# Fitting a minibinder to a Variovorax GAF domain

The surface in question belongs to a GAF domain-containing protein from an unclassified Variovorax. It includes a short strand whose backbone is open to pairing, a neighbouring helix bearing tryptophan, leucine and methionine, and loops with charged residues and histidines. A 67-residue minibinder covers this patch, mainly with its first strand and its helix.

Target sequence: MSAHPTPEFEATFAAISERLRQRIGHRLLTVSRVLPHEPSVERIYSSQPEAYPIHGRKPRDTTEWTALMERGECFVANHPDHFGPHFSDLPAIVGQGLGAVINIPILDGRRMLGTLNLLDKAGAYGGPVLDACLAVRDQAKEGFFQHEQWIAQRPA

Starting binder: MKKPDFQVLIDGVLFEVEFKKEGDEVKIKVKTNKPPTEEQEKRSKEWVEILLPAFVKGVKLNFFFFV

This is the structural model for those sequences.
């Protein structure tokens, strides 16, 4: 039992996670923020923190991928051939059978704040799933602002 | 019902894309939920160009959101 209240941004992303789980399903939801001072992204929320820990960092590649996501365009993939090698190299998720992904960029104007990332079994996102994801974008944007406030208030 | 290999949402237009290998050719089937503008169609083709090697040639995609 925690002796401290849940940070506001964590509660916001937890509510988003549950809302999306109920409406379209997911086995894993993560939230990644773009670090504005270095070419990296940082995971700030995970529905499975044992397998995908908070504060995990990944270089922010300057590939065509970055340019497409920065346009605010959402992406869904359901084909298991794209995730087979990745899942075989990730033992923590092998038992979950992940093979489908949704990436939802969250922007403030032209600045990409980060992404919501949903994963499920192969084929789970073949139908019209994006309406539910779009419905949470404003709430997600608020979550990123709450996170920025939270890190600004922490002791150095 | 066949499921698309990927979908992208561009300014309210949903593009569902399927790659079909037929002999030595790859057919690209695209469905949209409404008529795209020329700009939206151009942007969807950029997604196709990036993803085609992964779907056809087995090149691993580096989704920076995937971990």
């Amino acid at each position: 039992m925690s002796a401290h209240p849940t940070p506001e941004f964590e509660a916001t992303f937890a509510a988003i996670s549950e809302r999306l789980r109920q409406r379209i399903g997911h086995r894993l939801l993560t939230v990644s923020r773009v670090l504005p001072h270095e070419p990296s992204v940082e995971r700030i929320y995970s529905s499975q923190p044992e397998a995908y820990p908070i504060h995990g960092r990944k270089p922010r590649d300057t590939t065509e991928w970055t340019a497409l996501m920065e346009r605010g365009e959402c992406f869904v993939a359901n084909h298991p051939d794209h995730f087979g090698p990745h899942f075989s190299d990730l033992p923590a998720i092998v038992g979950q059978g992940l093979g489908a992904v949704i990436n939802i960029p969250i922007l403030d104007g032209r600045r990409m704040l980060g992404t919501l990332n949903l994963l499920d079994k192969a084929g789970a996102y073949g139908g019209p799933v994006l309406d539910a994801c779009l419905a949470v974008r404003d709430q997600a944007k608020e979550g990123f602002f709450q996170h920025e406030q939270w890190i600004a208030q922490r002791p150095a | 019902m066949k499921k698309p290999d990927f979908q992208v949402l561009i300014d309210g237009v949903l593009f569902e894309v399927e790659f079909k290998k037929e002999g030595d050719e790859v057919k690209i089937k695209v469905k949209t939920n409404k008529p795209p503008t020329e700009e939206q169609e151009k942007r969807s083709k950029e997604w196709v160009e990036i993803l085609l090697p992964a779907f056809v040639k087995g090149v691993k995609l580096n989704f920076f959101f995937f971990v």

All structures and outcomes here are computed, with each mutation judged from a predicted interface and never measured. Every mutant is built on and compared with the incumbent, the best design so far.

## 1. L9A

Q: Leu9, on the binder's first strand, pairs backbones with the target's Cys74 and packs against Cys74 and Leu134. What does L9A do?

A: The mutant is a poorer predicted binder. Ala9 keeps the backbone hydrogen bond but loses the packing, and the binder shifts position. Strand pairing probably needs the support of a larger hydrophobic side chain here.

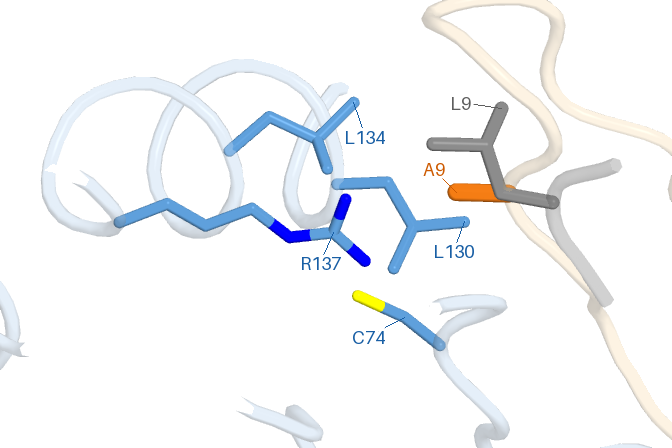
L9A near the target's Cys74, Leu130 and Leu134, with the old side chain gray, the new one orange and target residues blue. Throughout, dashed lines are the polar contacts of just the one model drawn; a bond that most other predictions lack is treated as absent in the text.

## 2. F55E

Q: The binder's Phe55 sits in a loop with no consistent target contact. How does F55E fare?

A: Predicted binding is about the same, and the incumbent stays. Glu55 lands near the target's similarly charged Asp81, and the pose moves. Binder Phe6 trades the target's Phe75 and Ala77 for His82, so gains and losses may cancel.

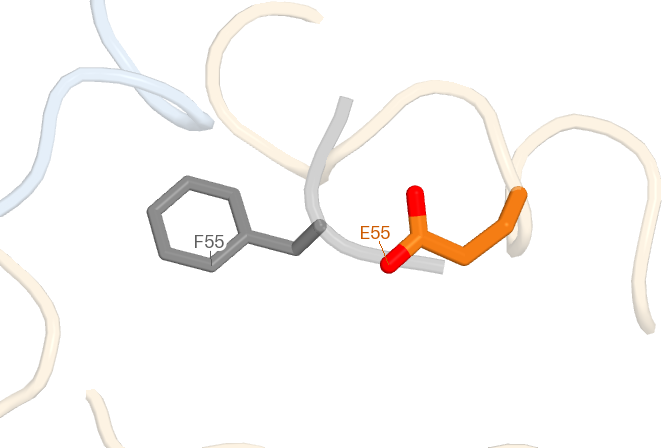
F55E, with the old binder overlaid on the new pose and no target residue near enough to draw.

## 3. L51V

Q: Leu51, on the binder's helix, rests against the target's Trp65 and Phe75. What happens with L51V?

A: This is a better predicted binder, and it becomes the incumbent. Val51 touches Phe75 and His82, while binder Ile50 takes over the contact with Trp65. The shorter side chain may let the helix settle more snugly.

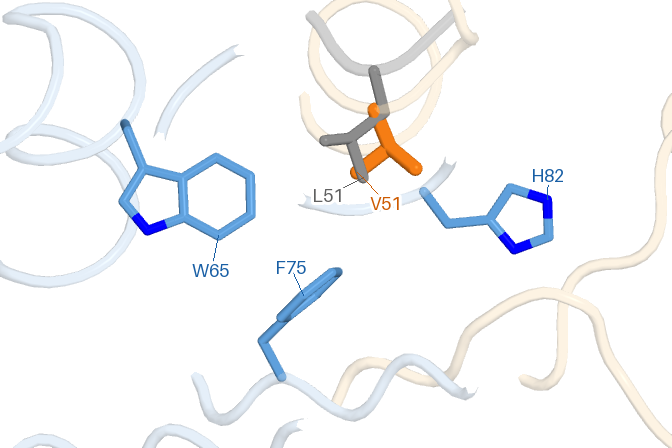
L51V beside the target's Trp65, Phe75 and His82.

## 4. L14G and I50T

Q: Leu14, on the binder's second strand, grazes the target's Leu130. Binder Ile50 packs against Glu64, Trp65, Leu68 and His86, and makes a backbone hydrogen bond to His86. What do L14G and I50T do together?

A: They are predicted to diminish binding. Thr50 keeps the hydrogen bond but stops packing on Trp65 and His86. Lost hydrophobic cover could be responsible, as could a strand loosened by glycine.

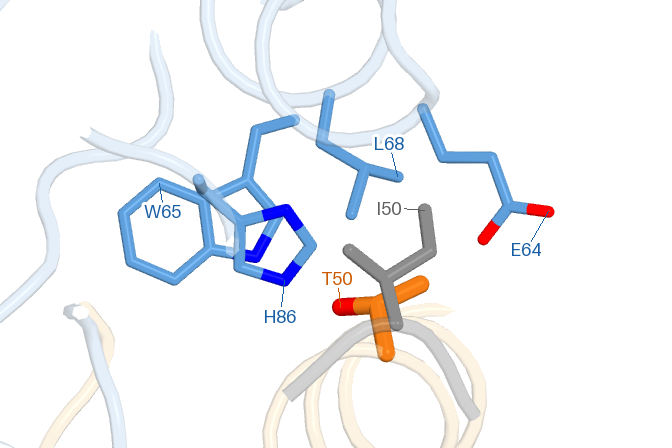
I50T among the target's Glu64, Trp65, Leu68 and His86.

## 5. R43E and W47F

Q: On the binder's helix, Arg43 forms a salt bridge with the target's Glu73 and leans on the similarly charged Arg71. Binder Trp47 contacts Trp65, Leu68, Met69, Glu73 and Phe75, and hydrogen-bonds to Glu73. What follows from R43E with W47F?

A: The mutant is a far poorer predicted binder, and it cannot be placed on the target with confidence. Glutamate could repel Glu73 and phenylalanine cannot hydrogen-bond to it, but this pair cannot separate those effects.

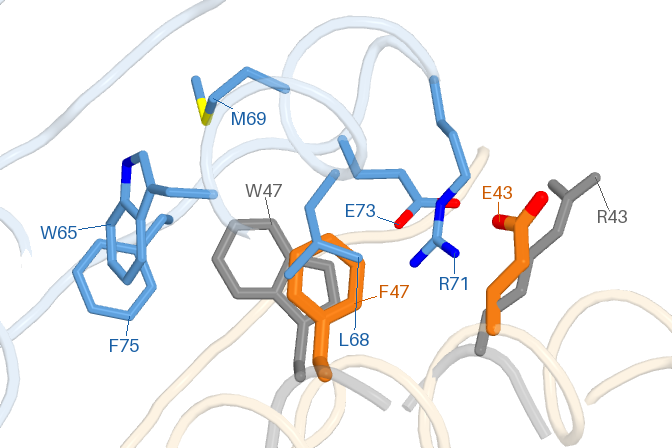
R43E and W47F overlaid on the earlier pose, near the target's Trp65, Arg71, Glu73 and Phe75.

## 6. E46S

Q: The binder's helical Glu46 makes a salt bridge with the target's Arg71. How does E46S compare?

A: Predicted binding diminishes. Ser46 only brushes the target's Leu68. Short and uncharged, it cannot replace the bridge, which probably also offsets the positive charge that binder Arg43 brings close to Arg71.

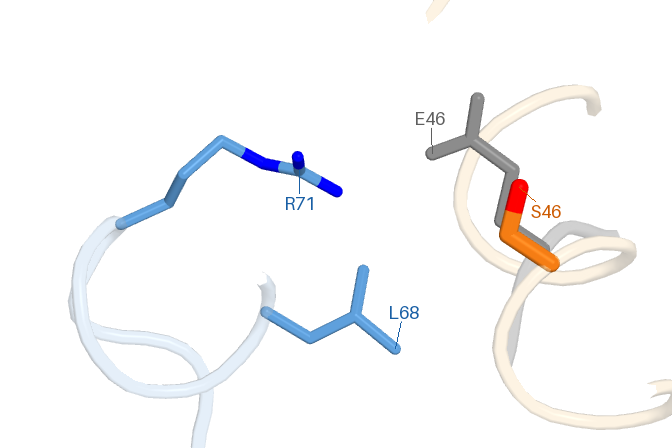
E46S near the target's Leu68 and Arg71.

## 7. Q7H and V51Y

Q: Gln7, on the binder's first strand, pairs backbones with the target's Val76 and packs against it. Binder Val51 touches Phe75 and His82. What comes of Q7H with V51Y?

A: The pair is predicted to diminish binding greatly. His7 keeps the Val76 contacts. Tyr51 reaches the target's Trp65, Phe75, Phe83 and His86, but binder Trp47 loses Trp65 and Ile50 stops packing on His86. The large ring may displace its neighbours, though His7 could share the blame.

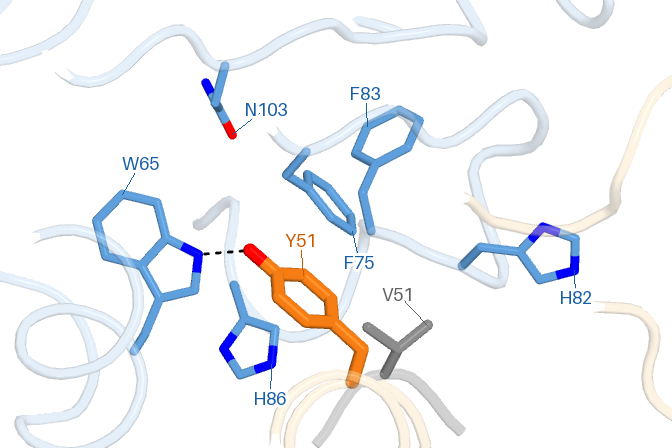
V51Y among the target's Trp65, Phe75, His82, Phe83 and His86.

## 8. I50F

Q: The binder's Ile50 lies against the target's Glu64, Trp65, Leu68 and His86. What does I50F change?

A: Predicted binding stays about level, so Ile50 remains. Phe50 keeps the same partners and the backbone hydrogen bond to His86. This spot seems to accept a larger hydrophobic group without rewarding it.

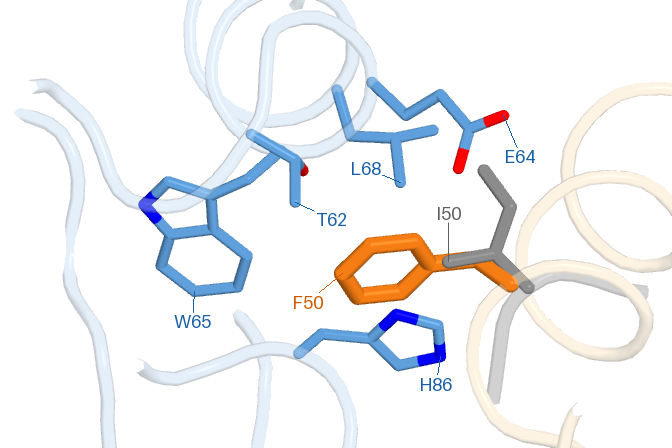
I50F beside the target's Glu64, Trp65, Leu68 and His86.

## 9. L9A and I50M

Q: Binder Leu9 packs on the target's Cys74 and Leu134, and binder Ile50 on Glu64, Trp65, Leu68 and His86. How does L9A fare alongside I50M?

A: The result is a much poorer predicted binder. Met50 preserves isoleucine's contacts, while Ala9 exchanges leucine's packing partners for the target's Leu130. The first mutant makes L9A the likelier cause, but methionine may add to the loss.

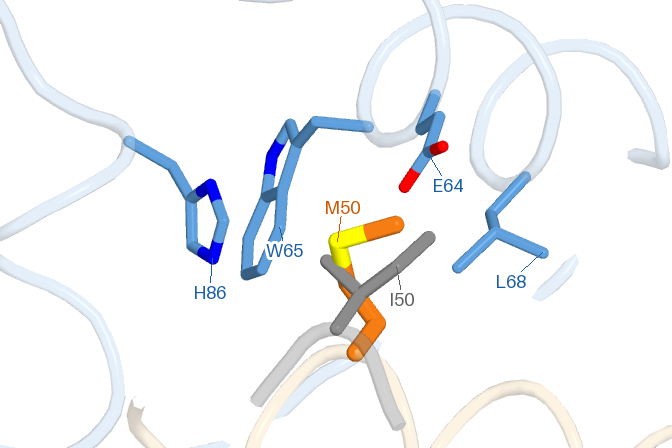
I50M against the target's Glu64, Trp65, Leu68 and His86.

## 10. P53T

Q: Pro53, in the loop after the binder's helix, makes only glancing contact with the target's Asp81. What is the effect of P53T?

A: It is predicted to diminish binding. Thr53 finds no stable partner, and binder Ile50 loses its packing and hydrogen bond with the target's His86. Proline's rigidity may help position the end of the helix.

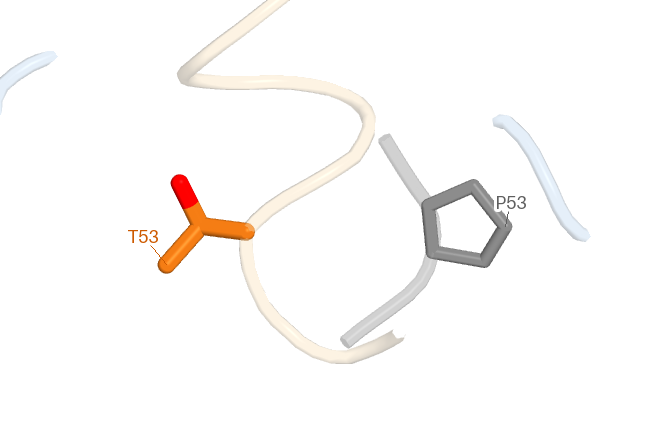
P53T, with the old binder overlaid on the new pose and no target residue within drawing range.

## 11. R43Y and F55I

Q: Binder Arg43 bridges to the target's Glu73 and rests on Arg71, while binder Phe55 has no regular partner. What about R43Y with F55I?

A: This mutant is a poorer predicted binder. Tyr43 still packs on Arg71 but gives up the salt bridge, and Ile55 makes no lasting contact. Since position 55 tolerated glutamate, the missing bridge is the more plausible cause.

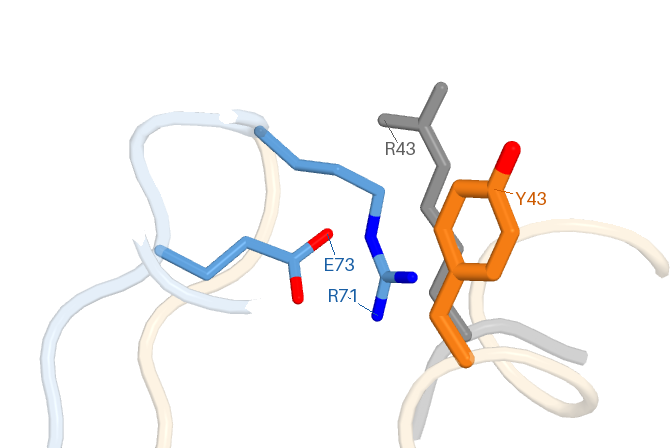
R43Y next to the target's Arg71 and Glu73.

## 12. E46W and V51L

Q: Binder Glu46 pairs with the target's Arg71, and binder Val51 touches Phe75 and His82. What happens when E46W joins V51L, a return to the starting leucine?

A: Predicted binding falls sharply. Trp46 only skims the target's Leu68, Leu51 packs on Phe75 alone, and the binder shifts. Both mutations probably contribute, since losing Glu46 and having leucine at 51 were each unfavourable earlier.

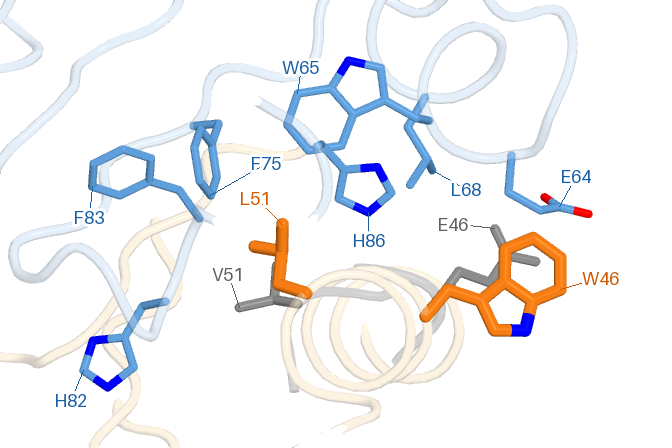
E46W and V51L near the target's Trp65, Leu68, Phe75 and His82.

## 13. D5H

Q: In the incumbent, Asp5 on the binder's first strand packs on the target's His82 and makes a backbone hydrogen bond with it. What does D5H do?

A: It is predicted to boost binding, and His5 joins Val51 in the new incumbent. His5 makes the same contacts as aspartate, so they do not explain the gain. A ring may simply sit better against His82 than a carboxylate does.

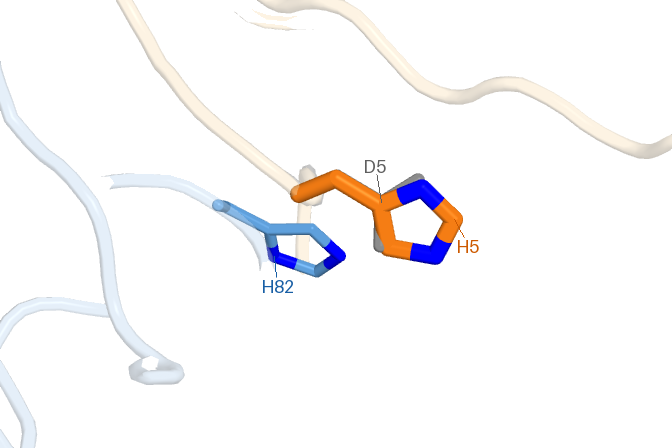
D5H beside the target's His82.

## 14. I10R

Q: Ile10, on the binder's first strand, packs against the target's Glu73. How does I10R turn out?

A: It is a far poorer predicted binder, with no reliable placement on the target. Although arginine could in principle pair with Glu73, the target's Arg71 is also nearby. Repulsion, or the loss of a compact hydrophobic side chain, may outweigh that attraction.

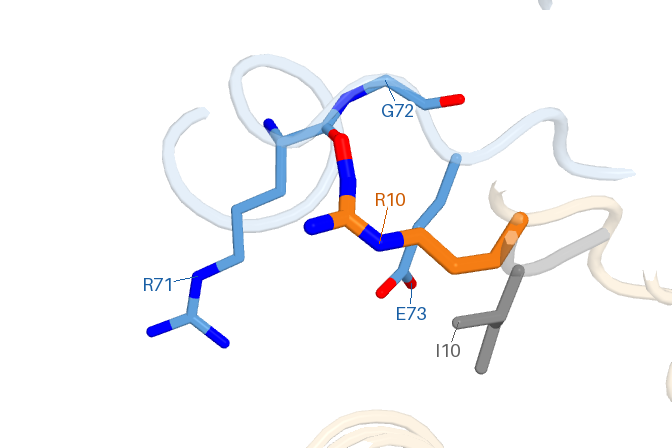
I10R near the target's Arg71, Gly72 and Glu73.

## 15. Q7E and P53V

Q: Binder Gln7 pairs with and packs on the target's Val76, and binder Pro53 lightly touches Asp81. What do Q7E and P53V bring?

A: Together they are predicted to diminish binding severely. Glu7 retains the backbone pairing but not the packing, Val53 has no consistent contact, and the pose moves. Binder Ile50 again loses the target's His86, echoing P53T, so the missing proline probably matters. Glutamate's share is unresolved.

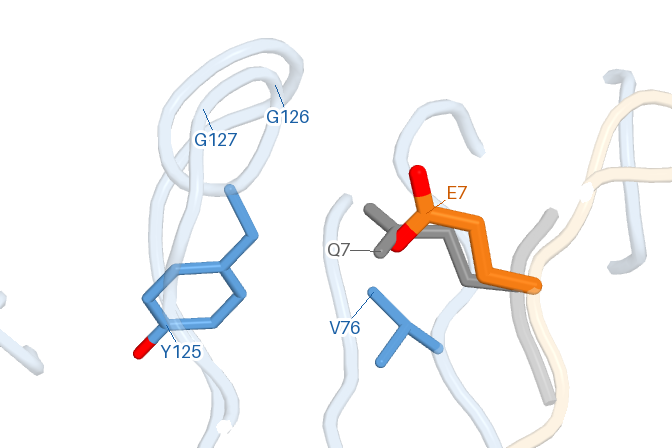
Q7E near the target's Val76, Tyr125, Gly126 and Gly127.

## 16. W47F

Q: Binder Trp47 spans the target's Trp65, Leu68, Met69, Glu73 and Phe75, and hydrogen-bonds to Glu73. What does W47F do by itself?

A: Even alone, it makes a much poorer predicted binder. Phe47 loses Trp65 and the hydrogen bond, and the binder's Ile50 and Val51 stop packing on the target's His86 and His82, respectively. Tryptophan's broad ring and its NH group probably both help anchor the helix.

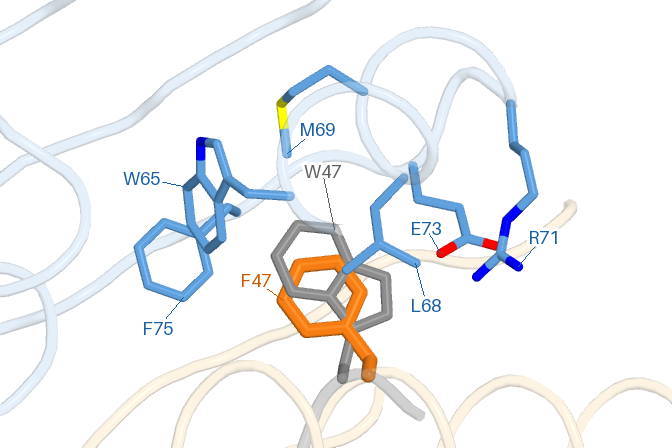
W47F among the target's Trp65, Leu68, Met69, Glu73 and Phe75.

## 17. V8M

Q: Val8, on the binder's first strand, just brushes the target's Cys74 and Phe75. Where does V8M lead?

A: Predicted binding is essentially unchanged, and the incumbent stands. Met8 touches the same residues just as lightly, so its extra length seems to go unused. Packing on the target's His82 and His86 by the binder's helix lapses without evident cost.

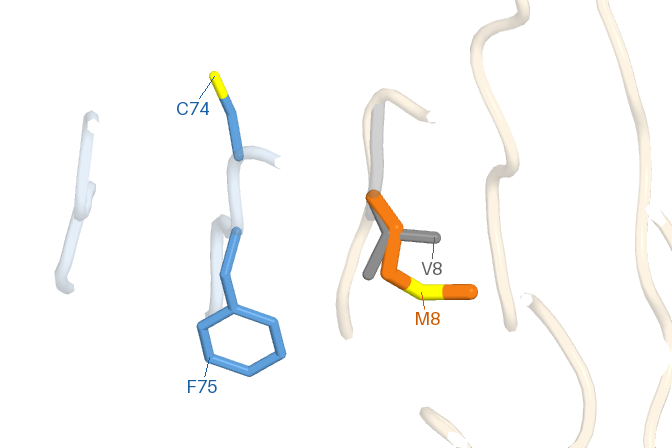
V8M beside the target's Cys74 and Phe75.

## 18. Q7R and F19Y

Q: Binder Gln7 lies along the target's Val76, and Phe19, on the binder's second strand, packs on His82. How do Q7R and F19Y fare together?

A: The mutant is a better predicted binder and takes over as incumbent. Arg7 keeps the Val76 contacts and hydrogen-bonds to the backbone of the target's Tyr125 and Gly127. Tyr19 adds a hydrogen bond to His82 while still packing on it. These bonds may outweigh the ones that binder His5 and Ile50 lose, though neither mutation can be credited alone.

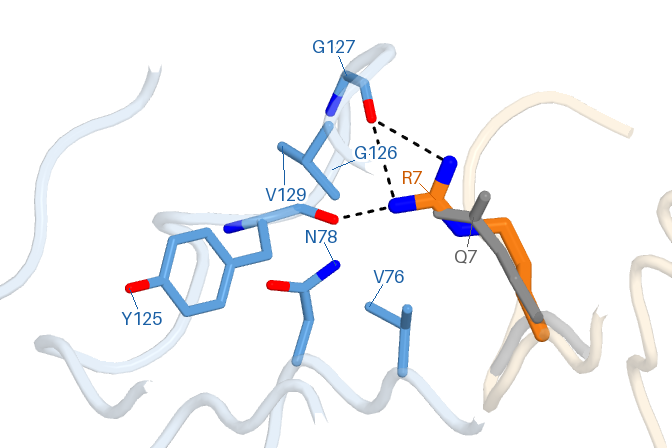
Q7R near the target's Val76, Tyr125 and Gly127.

## 19. I10T

Q: The binder's Ile10 still rests against the target's Glu73. What is the effect of I10T?

A: Predicted binding diminishes, so isoleucine stays. Thr10 also packs on Glu73, leaving no lost contact to account for the result. Taken with I10R, it suggests that this position prefers a hydrophobic side chain.

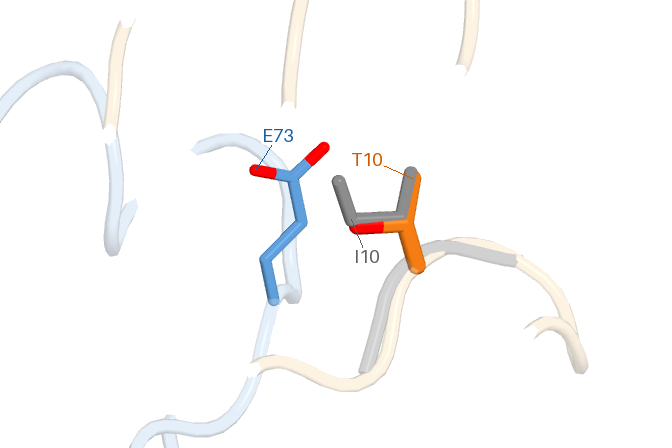
I10T against the target's Glu73.

## What this target wants

The best design carries D5H, Q7R, F19Y and L51V. It is a far better predicted binder than the start, and its interface is modelled with confidence.

Final binder: MKKPHFRVLIDGVLFEVEYKKEGDEVKIKVKTNKPPTEEQEKRSKEWVEIVLPAFVKGVKLNFFFFV

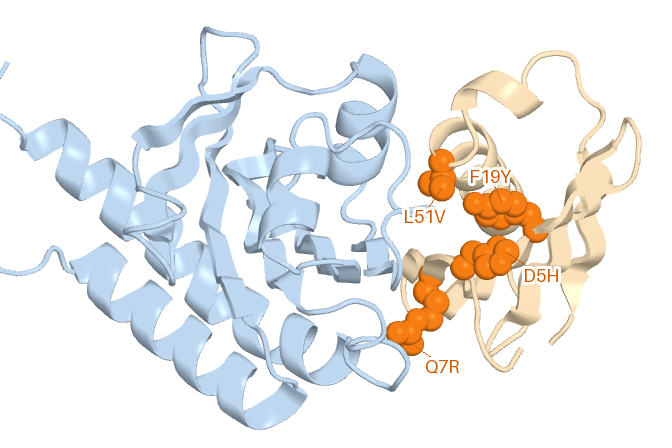
The final complex, with the target pale blue, the binder pale orange and side chains that differ from the start as orange spheres.

The predictions favor a binder strand paired with the target's Cys74 and Val76 and backed by hydrophobic side chains: Phe6 on the target's Phe75 and Ala77, Leu9 on Cys74 and Leu134, and Ile10 on Glu73. They also favor binder His5 beside the target's His82 and, as a pair, Arg7 and Tyr19, which hydrogen-bond to the target's Tyr125 and Gly127 backbone and to His82, respectively.

On the binder's helix, they favor tryptophan at 47, with Arg43 and Glu46 matching the charges of the target's Glu73 and Arg71. Position 50 takes isoleucine or phenylalanine, position 51 does best with a compact valine, and proline suits 53. Positions 8 and 55 appear more forgiving.

The changes predicted to diminish binding, and so to avoid, include shrinking binder Leu9 or Trp47, putting arginine or threonine at 10, and giving up Glu46 or Pro53. Replacing Arg43 and placing tyrosine at 51 also look risky, though both were tried only alongside other mutations.